User: The target is a VapC family toxin, from the bacterial type II toxin-antitoxin systems, found in a Ferrovibrio species; the chain shown may be one domain of it.
Target sequence: MQRPIYLDTNIALSLFLAEAQSEESITWLEQQDTGALWISGWVQMEYLDVLGRKIRRGDITRRDAVTARESFLLWQNQIAGLVRIQSDVFPIASAMLETFDGGLTAPDALHLAICARHDLALKTYDRDLAKIARKYGIANSR
A 66-residue minibinder is the starting design, and single or paired edits are tried on whatever design is best so far.
Starting binder: EALFIPKRAKKKLKKYSPEALKNLVEKIFKNAGLEIKNQDEESLKSAFNAYWLIIKNKDGEKILKK

Computed backbone of the complex, before any changes:
Amino acid sequence: MQRPIYLDTNIALSLFLAEAQSEESITWLEQQDTGALWISGWVQMEYLDVLGRKIRRGDITRRDAVTARESFLLWQNQIAGLVRIQSDVFPIASAMLETFDGGLTAPDALHLAICARHDLALKTYDRDLAKIARKYGIANSR
Amino acid sequence: EALFIPKRAKKKLKKYSPEALKNLVEKIFKNAGLEIKNQDEESLKSAFNAYWLIIKNKDGEKILKK
């Protein structure tokens, strides 16, 4: 049984919005076992935050954002597991940020802390985030 | 276009009349306890992408038969 895989928000976005890596995401998704995919409430919130930013920048319309939101809800309801975030992830994320490297943001530190706390592999296209994940013993899904 | 539809899903979409697509998408959302608010052609095609992803990772036909 493969290790559960946590999807960062950009992977989720690429499934429903046209991004450079959208077709790659579909190909990758088709290779994963049923029940292997996980998100968190943080991904759900960040997805909405990114849609809002795209609307304000004029990259998408409000109408398209609503559709992308509804499609994501259906998909996650039927396919993705939902990680129950424990309060101890916040000290874990804080410890990562205490390095003051400047390469890790609080949103990303929380993703990594969730992965570490729940023994999840990370799927991301962000090479710097993947490198940091490996430093903390978080496996990367390719 | 802002909404993503995989190439292989576009191919499958050709098999559906507009009315058949609307009925399919409504059924999928109702089975999940959800609704789709935007029922224009592009929104329905995009929502079909969610269905496509479900059938590729799960037995989506059982969801439809409920």
What does the site look like?

Reply: It is mostly helical, with a few loop residues at its edges. Greasy target residues (Leu15, Phe16, Ile26, Leu29, Leu74, Trp75, Ile79) lie among charged ones (Glu23, Glu30, Arg63, Asp64, Glu70). Structures and binding effects here are all computed predictions, not measurements.

User: Round 1 is Phe4 to Leu. Does it raise, lower or preserve binding?

Reply: Phe4 sits in the binder's first loop, packed among the target's Leu15, Phe16, Leu17, Ala18, Ser22, Glu23 and Ile26, with a backbone-to-backbone hydrogen bond to Phe16. Predicted effect: preserves it, so the running best stays. Leu4 keeps that bond and all the packing except Glu23. Probably another greasy side chain fills the pocket nearly as well.

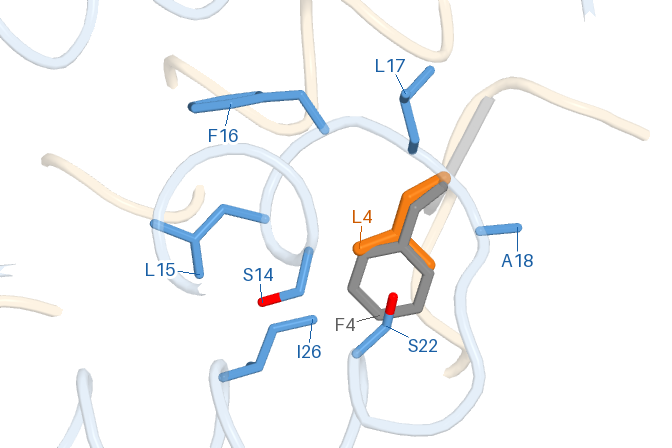
Phe4 to Leu, old side chain gray and new one orange, with target residues in blue, including Leu15, Phe16 and Ile26. These views use one predicted model apiece and draw its polar contacts as dashes; the text counts only contacts that most of the models share.

User: Round 2 is Ile54 to Thr. Gain, loss or neutral?

Reply: Ile54, on the binder's third helix, packs on the target's Gln78 and Ile79. The predicted label is gain, and Thr54 is carried forward. It still packs on Gln78, gives up Ile79 and reaches Trp75. A smaller, more polar side chain may suit the neighborhood of Gln78 better, though the contacts alone don't prove it.

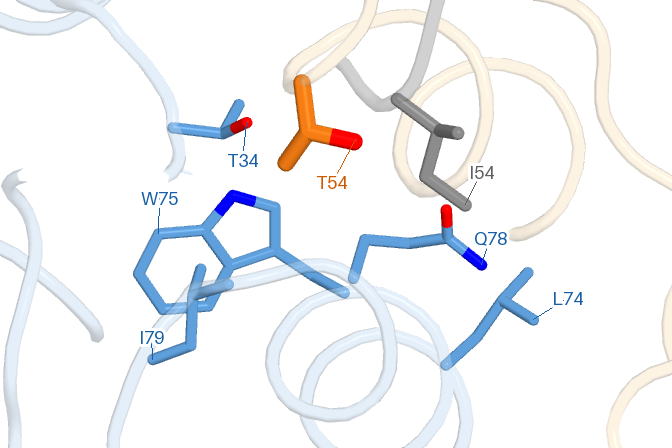
Ile54 to Thr, near the target's Trp75, Gln78 and Ile79.

User: Round 3 is Asp40 to Asn. Would you expect it to help the binder engage the target?

Reply: Asp40, in the loop before the third helix, forms a salt bridge with the target's Arg63. No, the prediction is that it hinders engagement, and the running best stays. Asn40 makes only slight contact with Arg63, and the neighboring Asn38 loses its hydrogen bond to the same residue. The likely reason is charge: asparagine is similar in size but neutral.

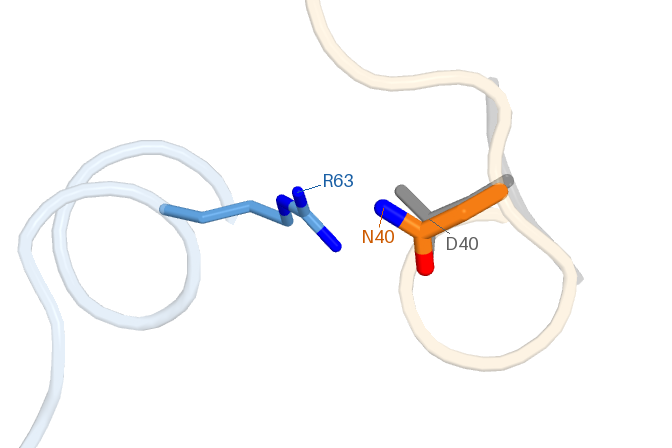
Asp40 to Asn, facing the target's Arg63.

User: Round 4 returns to the first loop with Phe4 to Thr. Does this variant bind more or less avidly than the running best?

Reply: Phe4 has the same broad packing as before. Far less avidly, by prediction, so Phe4 remains. Thr4 gains hydrogen bonds to Ser22 and to the backbone of Ser14, Leu17 and Ala18, but packs only on Leu15, Phe16 and Leu17. The new polar contacts apparently don't repay the lost greasy surface.

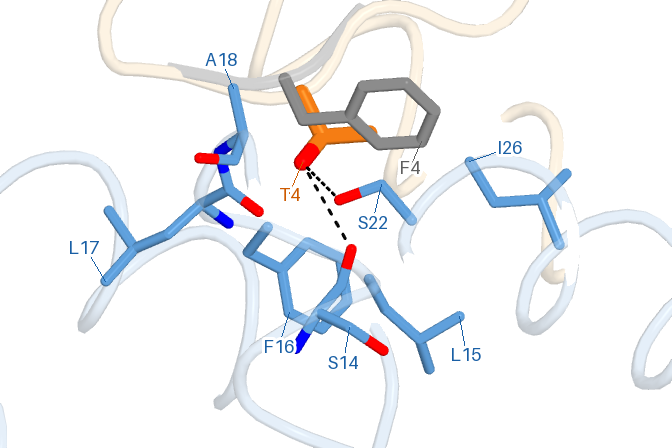
Phe4 to Thr, among the target's Ser14, Leu15, Phe16, Leu17 and Ser22.

User: Round 5 is Asn38 to Arg. Does it raise, lower or preserve binding?

Reply: Asn38, in the same loop as Asp40, hydrogen-bonds to the target's Arg63 and Thr67 and packs on Arg63 and Val66. It is predicted to lower binding, and Asn38 stays. Arg38 still packs on Arg63 and Val66 but has none of those hydrogen bonds. Two positive charges side by side probably repel.

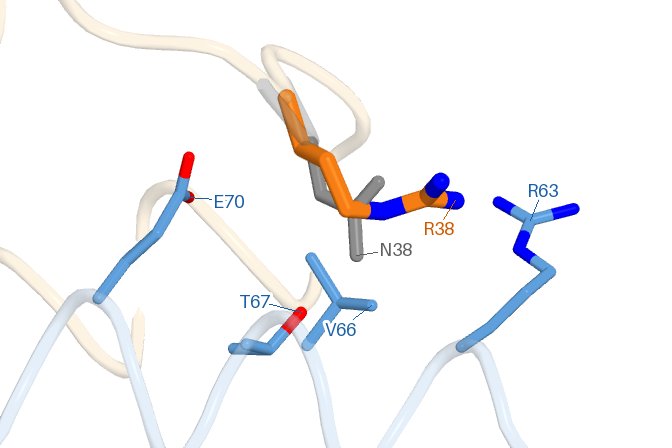
Asn38 to Arg, near the target's Arg63, Val66 and Thr67.

User: Round 6 pairs Ile28 to Leu with Ser43 to Asn. How would you label it: gain, loss or neutral?

Reply: Ile28, on the second helix, packs on the target's Leu74; Ser43, on the third, packs on and hydrogen-bonds to Thr67. A large loss is predicted, and neither edit is kept. Leu28 still packs on Leu74, while Asn43 packs on Thr67 and hydrogen-bonds to Glu70 instead. Nearby, Asn38 loses contact with Arg63. The pair can't be separated, so neither edit can be blamed alone.

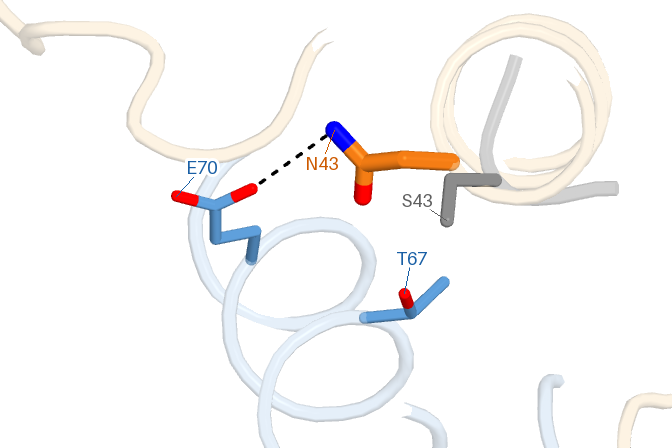
Ser43 to Asn, near the target's Thr67 and Glu70.

User: Round 7 is Lys37 to Glu. Should it help the binder engage the target?

Reply: Lys37 is a loop residue whose backbone hydrogen-bonds to the target's Glu70. Engagement is predicted to be essentially unaffected, so the running best stands. Glu37 keeps the backbone bond and packs on Val66, though its charge sits near that of Glu70. The retained bond may offset some of that repulsion.

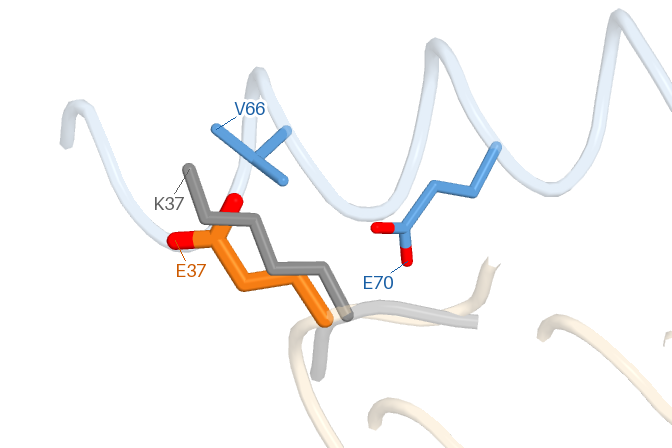
Lys37 to Glu, near the target's Val66 and Glu70.

User: Round 8 is Glu1 to Met. Is it more or less avid than the running best?

Reply: Glu1, at the start of the chain, has only marginal contact with the target's Ala18. About equally avid, the model predicts, and Glu1 stays. Met1 touches Ala18 just as lightly. With so little contact before or after, a small effect is unsurprising.

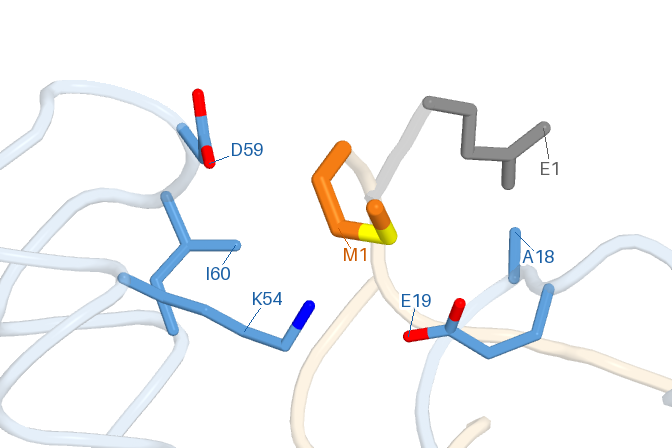
Glu1 to Met, with the old binder laid onto the new pose, near the target's Ala18, Glu19 and Ile60.

User: Round 9 combines Phe4 to Ile with Ala32 to Gln. Raise, lower or preserve?

Reply: Phe4 has its wide greasy footprint; Ala32, on the second helix, only grazes the target's Leu74 and Asn77. The pair is predicted to lower binding greatly and is dropped. Ile4 keeps the backbone bond to Phe16 but no longer packs on Ala18, Glu23 or Ile26. Gln32 now packs on Leu74. The poorer fill at position 4 may contribute, but the share of each edit is unknown.

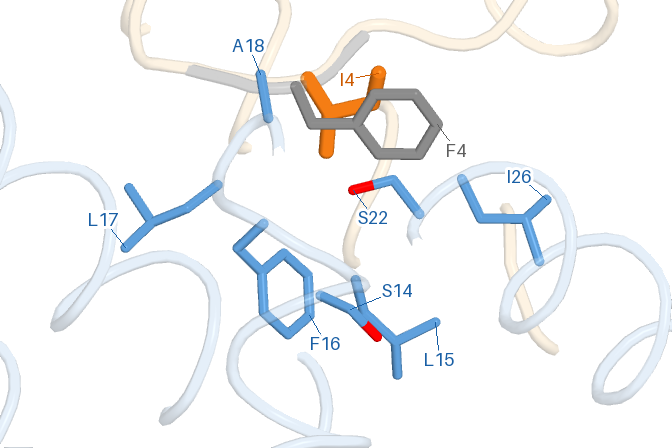
Phe4 to Ile, among the target's Leu15, Phe16, Leu17 and Ser22.

User: Round 10 is another pair, Phe4 to Val and Phe29 to Arg. Gain, loss or neutral?

Reply: Phe4 fills its usual pocket, and Phe29, on the second helix, packs on the target's Glu70 and Leu74. A large loss is predicted; both phenylalanines stay. Val4 no longer packs on Ser22, Glu23 or Ile26, and Arg29 has little contact even with the oppositely charged Glu70. Both positions lose greasy packing, a plausible cause, but the pair doesn't divide the damage.

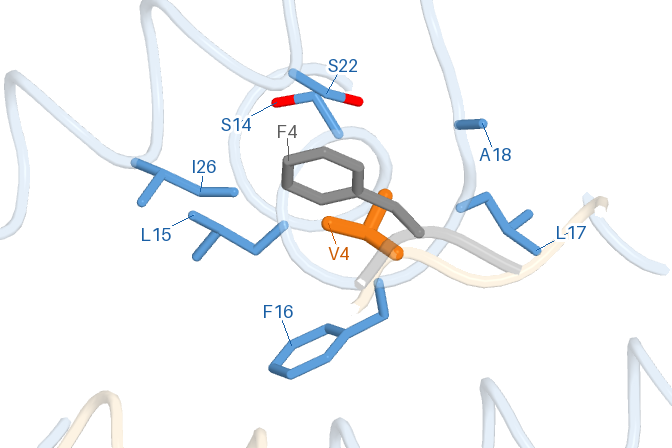
Phe4 to Val, among the target's Leu15, Phe16, Leu17 and Ala18.

User: Round 11 pairs Tyr51 to Val with Asn57 to Met, both on the third helix. Would you expect them to help?

Reply: Tyr51 lightly touches the target's Leu74 and Gln78, and Asn57 has no steady contact. Yes, the pair is predicted to help, and both edits are carried forward. Val51 still only brushes Leu74, but Met57 packs on Leu29 and Ile79, and its backbone hydrogen-bonds to Thr34. A flexible, greasy side chain there plausibly contributes, though Val51 may matter too.

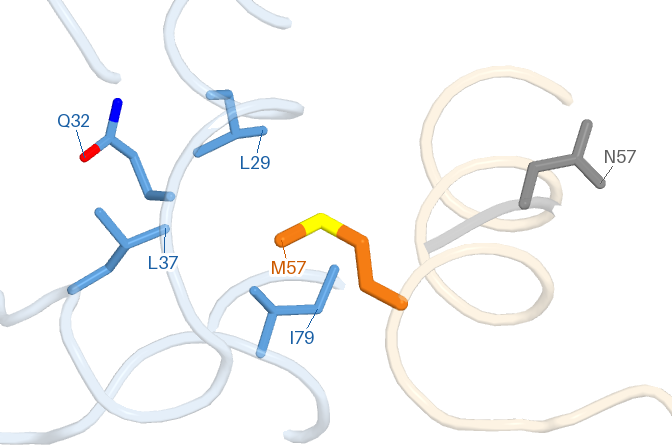
Asn57 to Met, with the old binder laid onto the new pose, near the target's Leu29 and Ile79.

User: Round 12 pairs Lys56 to Tyr with Met57 to Leu. More or less avid than the running best?

Reply: Lys56 packs on the target's Glu30; Met57 has the contacts just described. Far less avid, by prediction, so Lys56 and Met57 stay. Tyr56 packs on and hydrogen-bonds to Glu30, and Leu57 packs on Leu29, Glu30 and Ile79 without the backbone bond to Thr34. Phe4 also loses its packing on Leu15 and Phe16. The local contacts look reasonable, so they don't explain so large a drop.

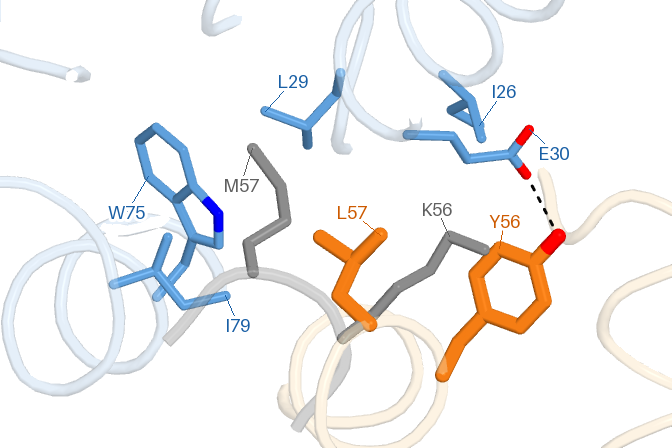
Lys56 to Tyr and Met57 to Leu, with the old binder laid onto the new pose, near the target's Leu29, Glu30 and Ile79.

User: Round 13 is Ser46 to Gly. Does it raise, lower or preserve binding?

Reply: Ser46, on the third helix, lightly touches the target's Thr67 and Ser71. The prediction is that it raises binding, and Gly46 is carried forward. Gly46 touches the same two residues just as lightly. Elsewhere, Lys56 gains a salt bridge with Glu30. Nothing at position 46 itself explains the improvement.

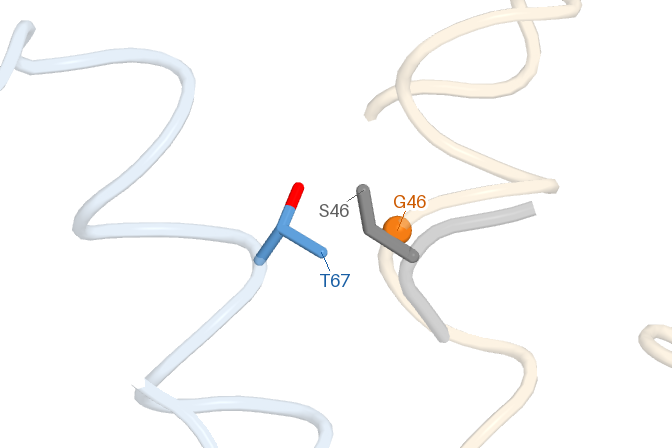
Ser46 to Gly, near the target's Thr67.

User: Round 14 pairs Leu34 to Phe with Asp40 to Gln. Gain, loss or neutral?

Reply: Leu34, in a loop, packs on the target's Leu73 and Leu74, and Asp40 holds its salt bridge with Arg63. A large loss is predicted, and the running best stays. The model doesn't settle on a trustworthy bound arrangement, so no new contacts can be read. Losing the charge opposite Arg63 may contribute, but the larger Phe34 could too.

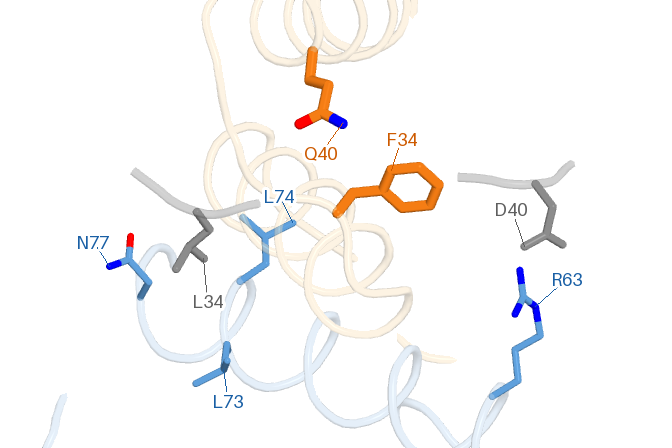
Leu34 to Phe and Asp40 to Gln, laid onto the earlier design's pose, near the target's Arg63, Leu73 and Leu74.

User: Round 15 is Gln39 to Glu. Would you expect it to help engagement?

Reply: Gln39 is a loop residue without steady target contact. Engagement is predicted to stay about the same, and Gln39 remains. Glu39 has no steady contact either, which fits. Lys56 also loses its salt bridge with Glu30 at no clear cost, so that bridge is a doubtful explanation for round 13.

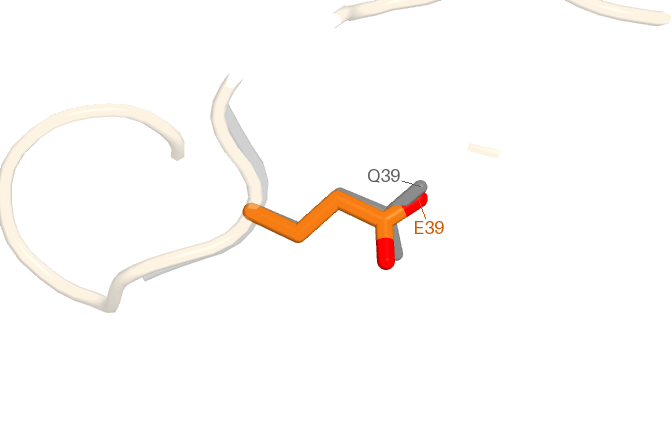
Gln39 to Glu, with no target residue close enough to be drawn.

User: Round 16 is Phe4 to Tyr. Is it more or less avid than the running best?

Reply: Phe4 still has its broad packing and backbone bond to Phe16. Equally avid, or nearly so, in the prediction; Phe4 stays. Tyr4 keeps most of that packing and hydrogen-bonds to the target's Glu23, while Lys7 loses its own backbone bond to Glu23. Retaining the aromatic ring probably preserves the fit.

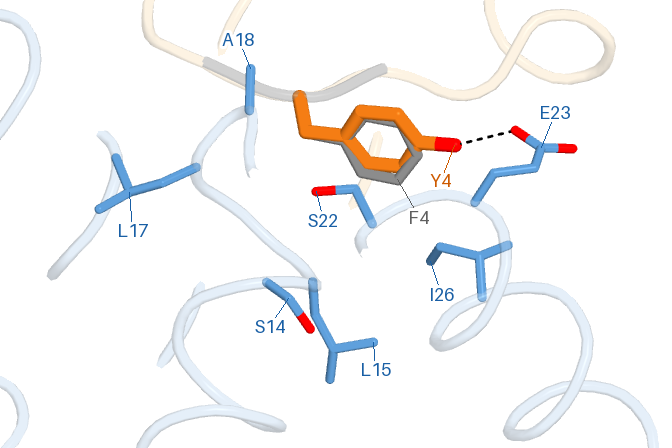
Phe4 to Tyr, near the target's Leu15, Leu17, Glu23 and Ile26.

User: Round 17 is Leu53 to Tyr. Raise, lower or preserve?

Reply: Leu53, on the third helix, packs on the target's Ile26 and Leu29. It is predicted to lower binding greatly, so Leu53 stays. Tyr53 actually touches more: it packs on Leu15, Phe16, Ile26, Leu29 and Trp75 and hydrogen-bonds to the backbone of Leu15. The contacts don't explain the loss; the extra bulk may simply fit poorly.

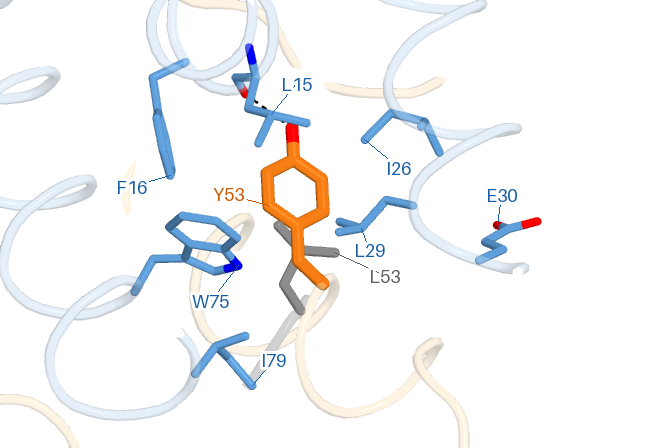
Leu53 to Tyr, among the target's Leu15, Phe16, Ile26, Leu29 and Trp75.

User: Round 18 is Asp40 to Ile. How do you label it?

Reply: Asp40 again pairs with the target's Arg63. Loss, and a large one, is the predicted label; Asp40 stays. No reliable bound arrangement emerges, so Ile40's contacts are unknown. A greasy side chain can't replace the negative charge facing Arg63, which is the likely problem.

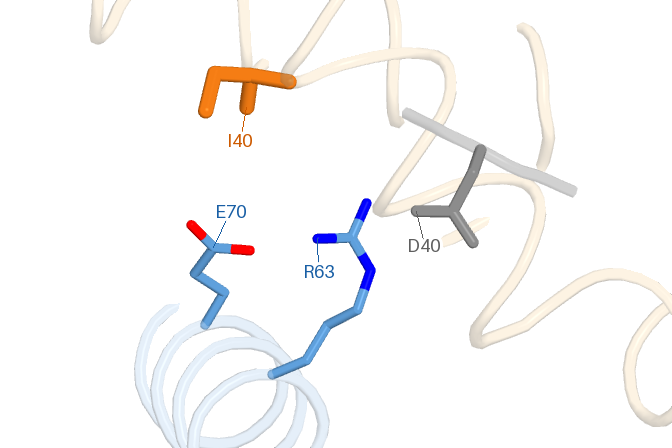
Asp40 to Ile, laid onto the earlier design's pose, near the target's Arg63 and Glu70.

User: Round 19 is Phe29 to Trp. Should it help?

Reply: Phe29 packs on the target's Glu70 and Leu74. No, it is predicted to hinder engagement severely, and Phe29 stays. Trp29 packs only on Leu74, while Lys37 loses its backbone bond to Glu70 and Leu34 its packing on Leu73. The larger ring system probably disturbs its surroundings.

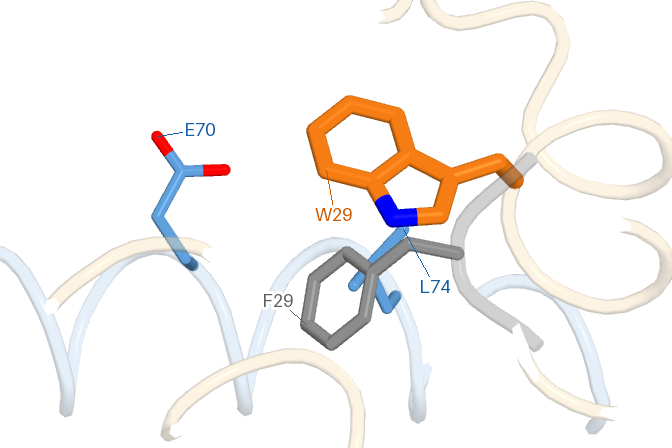
Phe29 to Trp, near the target's Glu70 and Leu74.

User: Which design is the overall best, then?

Reply: The one from round 13, carrying Gly46, Val51, Thr54 and Met57. It is predicted to bind far better than the starting design.
Final binder: EALFIPKRAKKKLKKYSPEALKNLVEKIFKNAGLEIKNQDEESLKGAFNAVWLTIKMKDGEKILKK

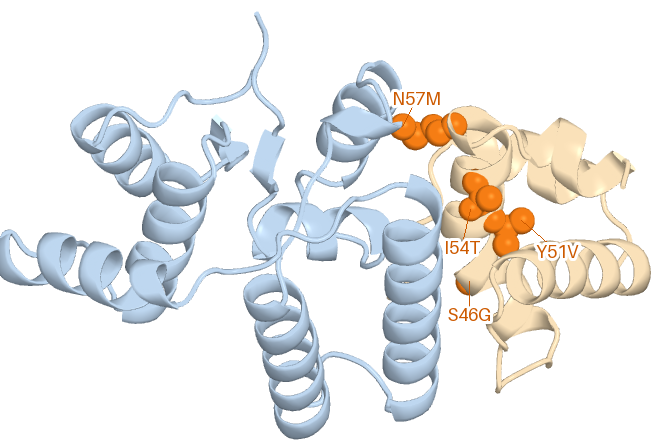
The whole final complex, target pale blue and binder pale orange, with the side chains that differ from the start as orange spheres.

User: What does this target want from a binder?

Reply: The predictions favor a large greasy side chain at position 4, in the pocket around Leu15, Phe16 and Ile26. Phe, Tyr and Leu rank alike there, and Thr does far worse. Ile and Val appear only in losing pairs, so their own cost is uncertain.

Position 40 needs a negative charge facing the target's Arg63. Asn is worse and Ile far worse; Gln also fails, but alongside another edit. At position 38, favor neutral Asn and avoid a positive charge beside Arg63.

On the helices, keep Phe29 against Leu74 and Leu53 against Ile26 and Leu29; a larger aromatic is costly at either position. Thr54 is favored over Ile near Gln78. Met57 is promising against Leu29 and Ile79, but it arrives with Val51, so the credit is shared. Gly46 helps for reasons the contacts don't show.

Positions 1, 37 and 39 tolerate the single changes tried. Above all, don't just count contacts: Thr4 and Tyr53 both gain some and are still predicted to bind far worse.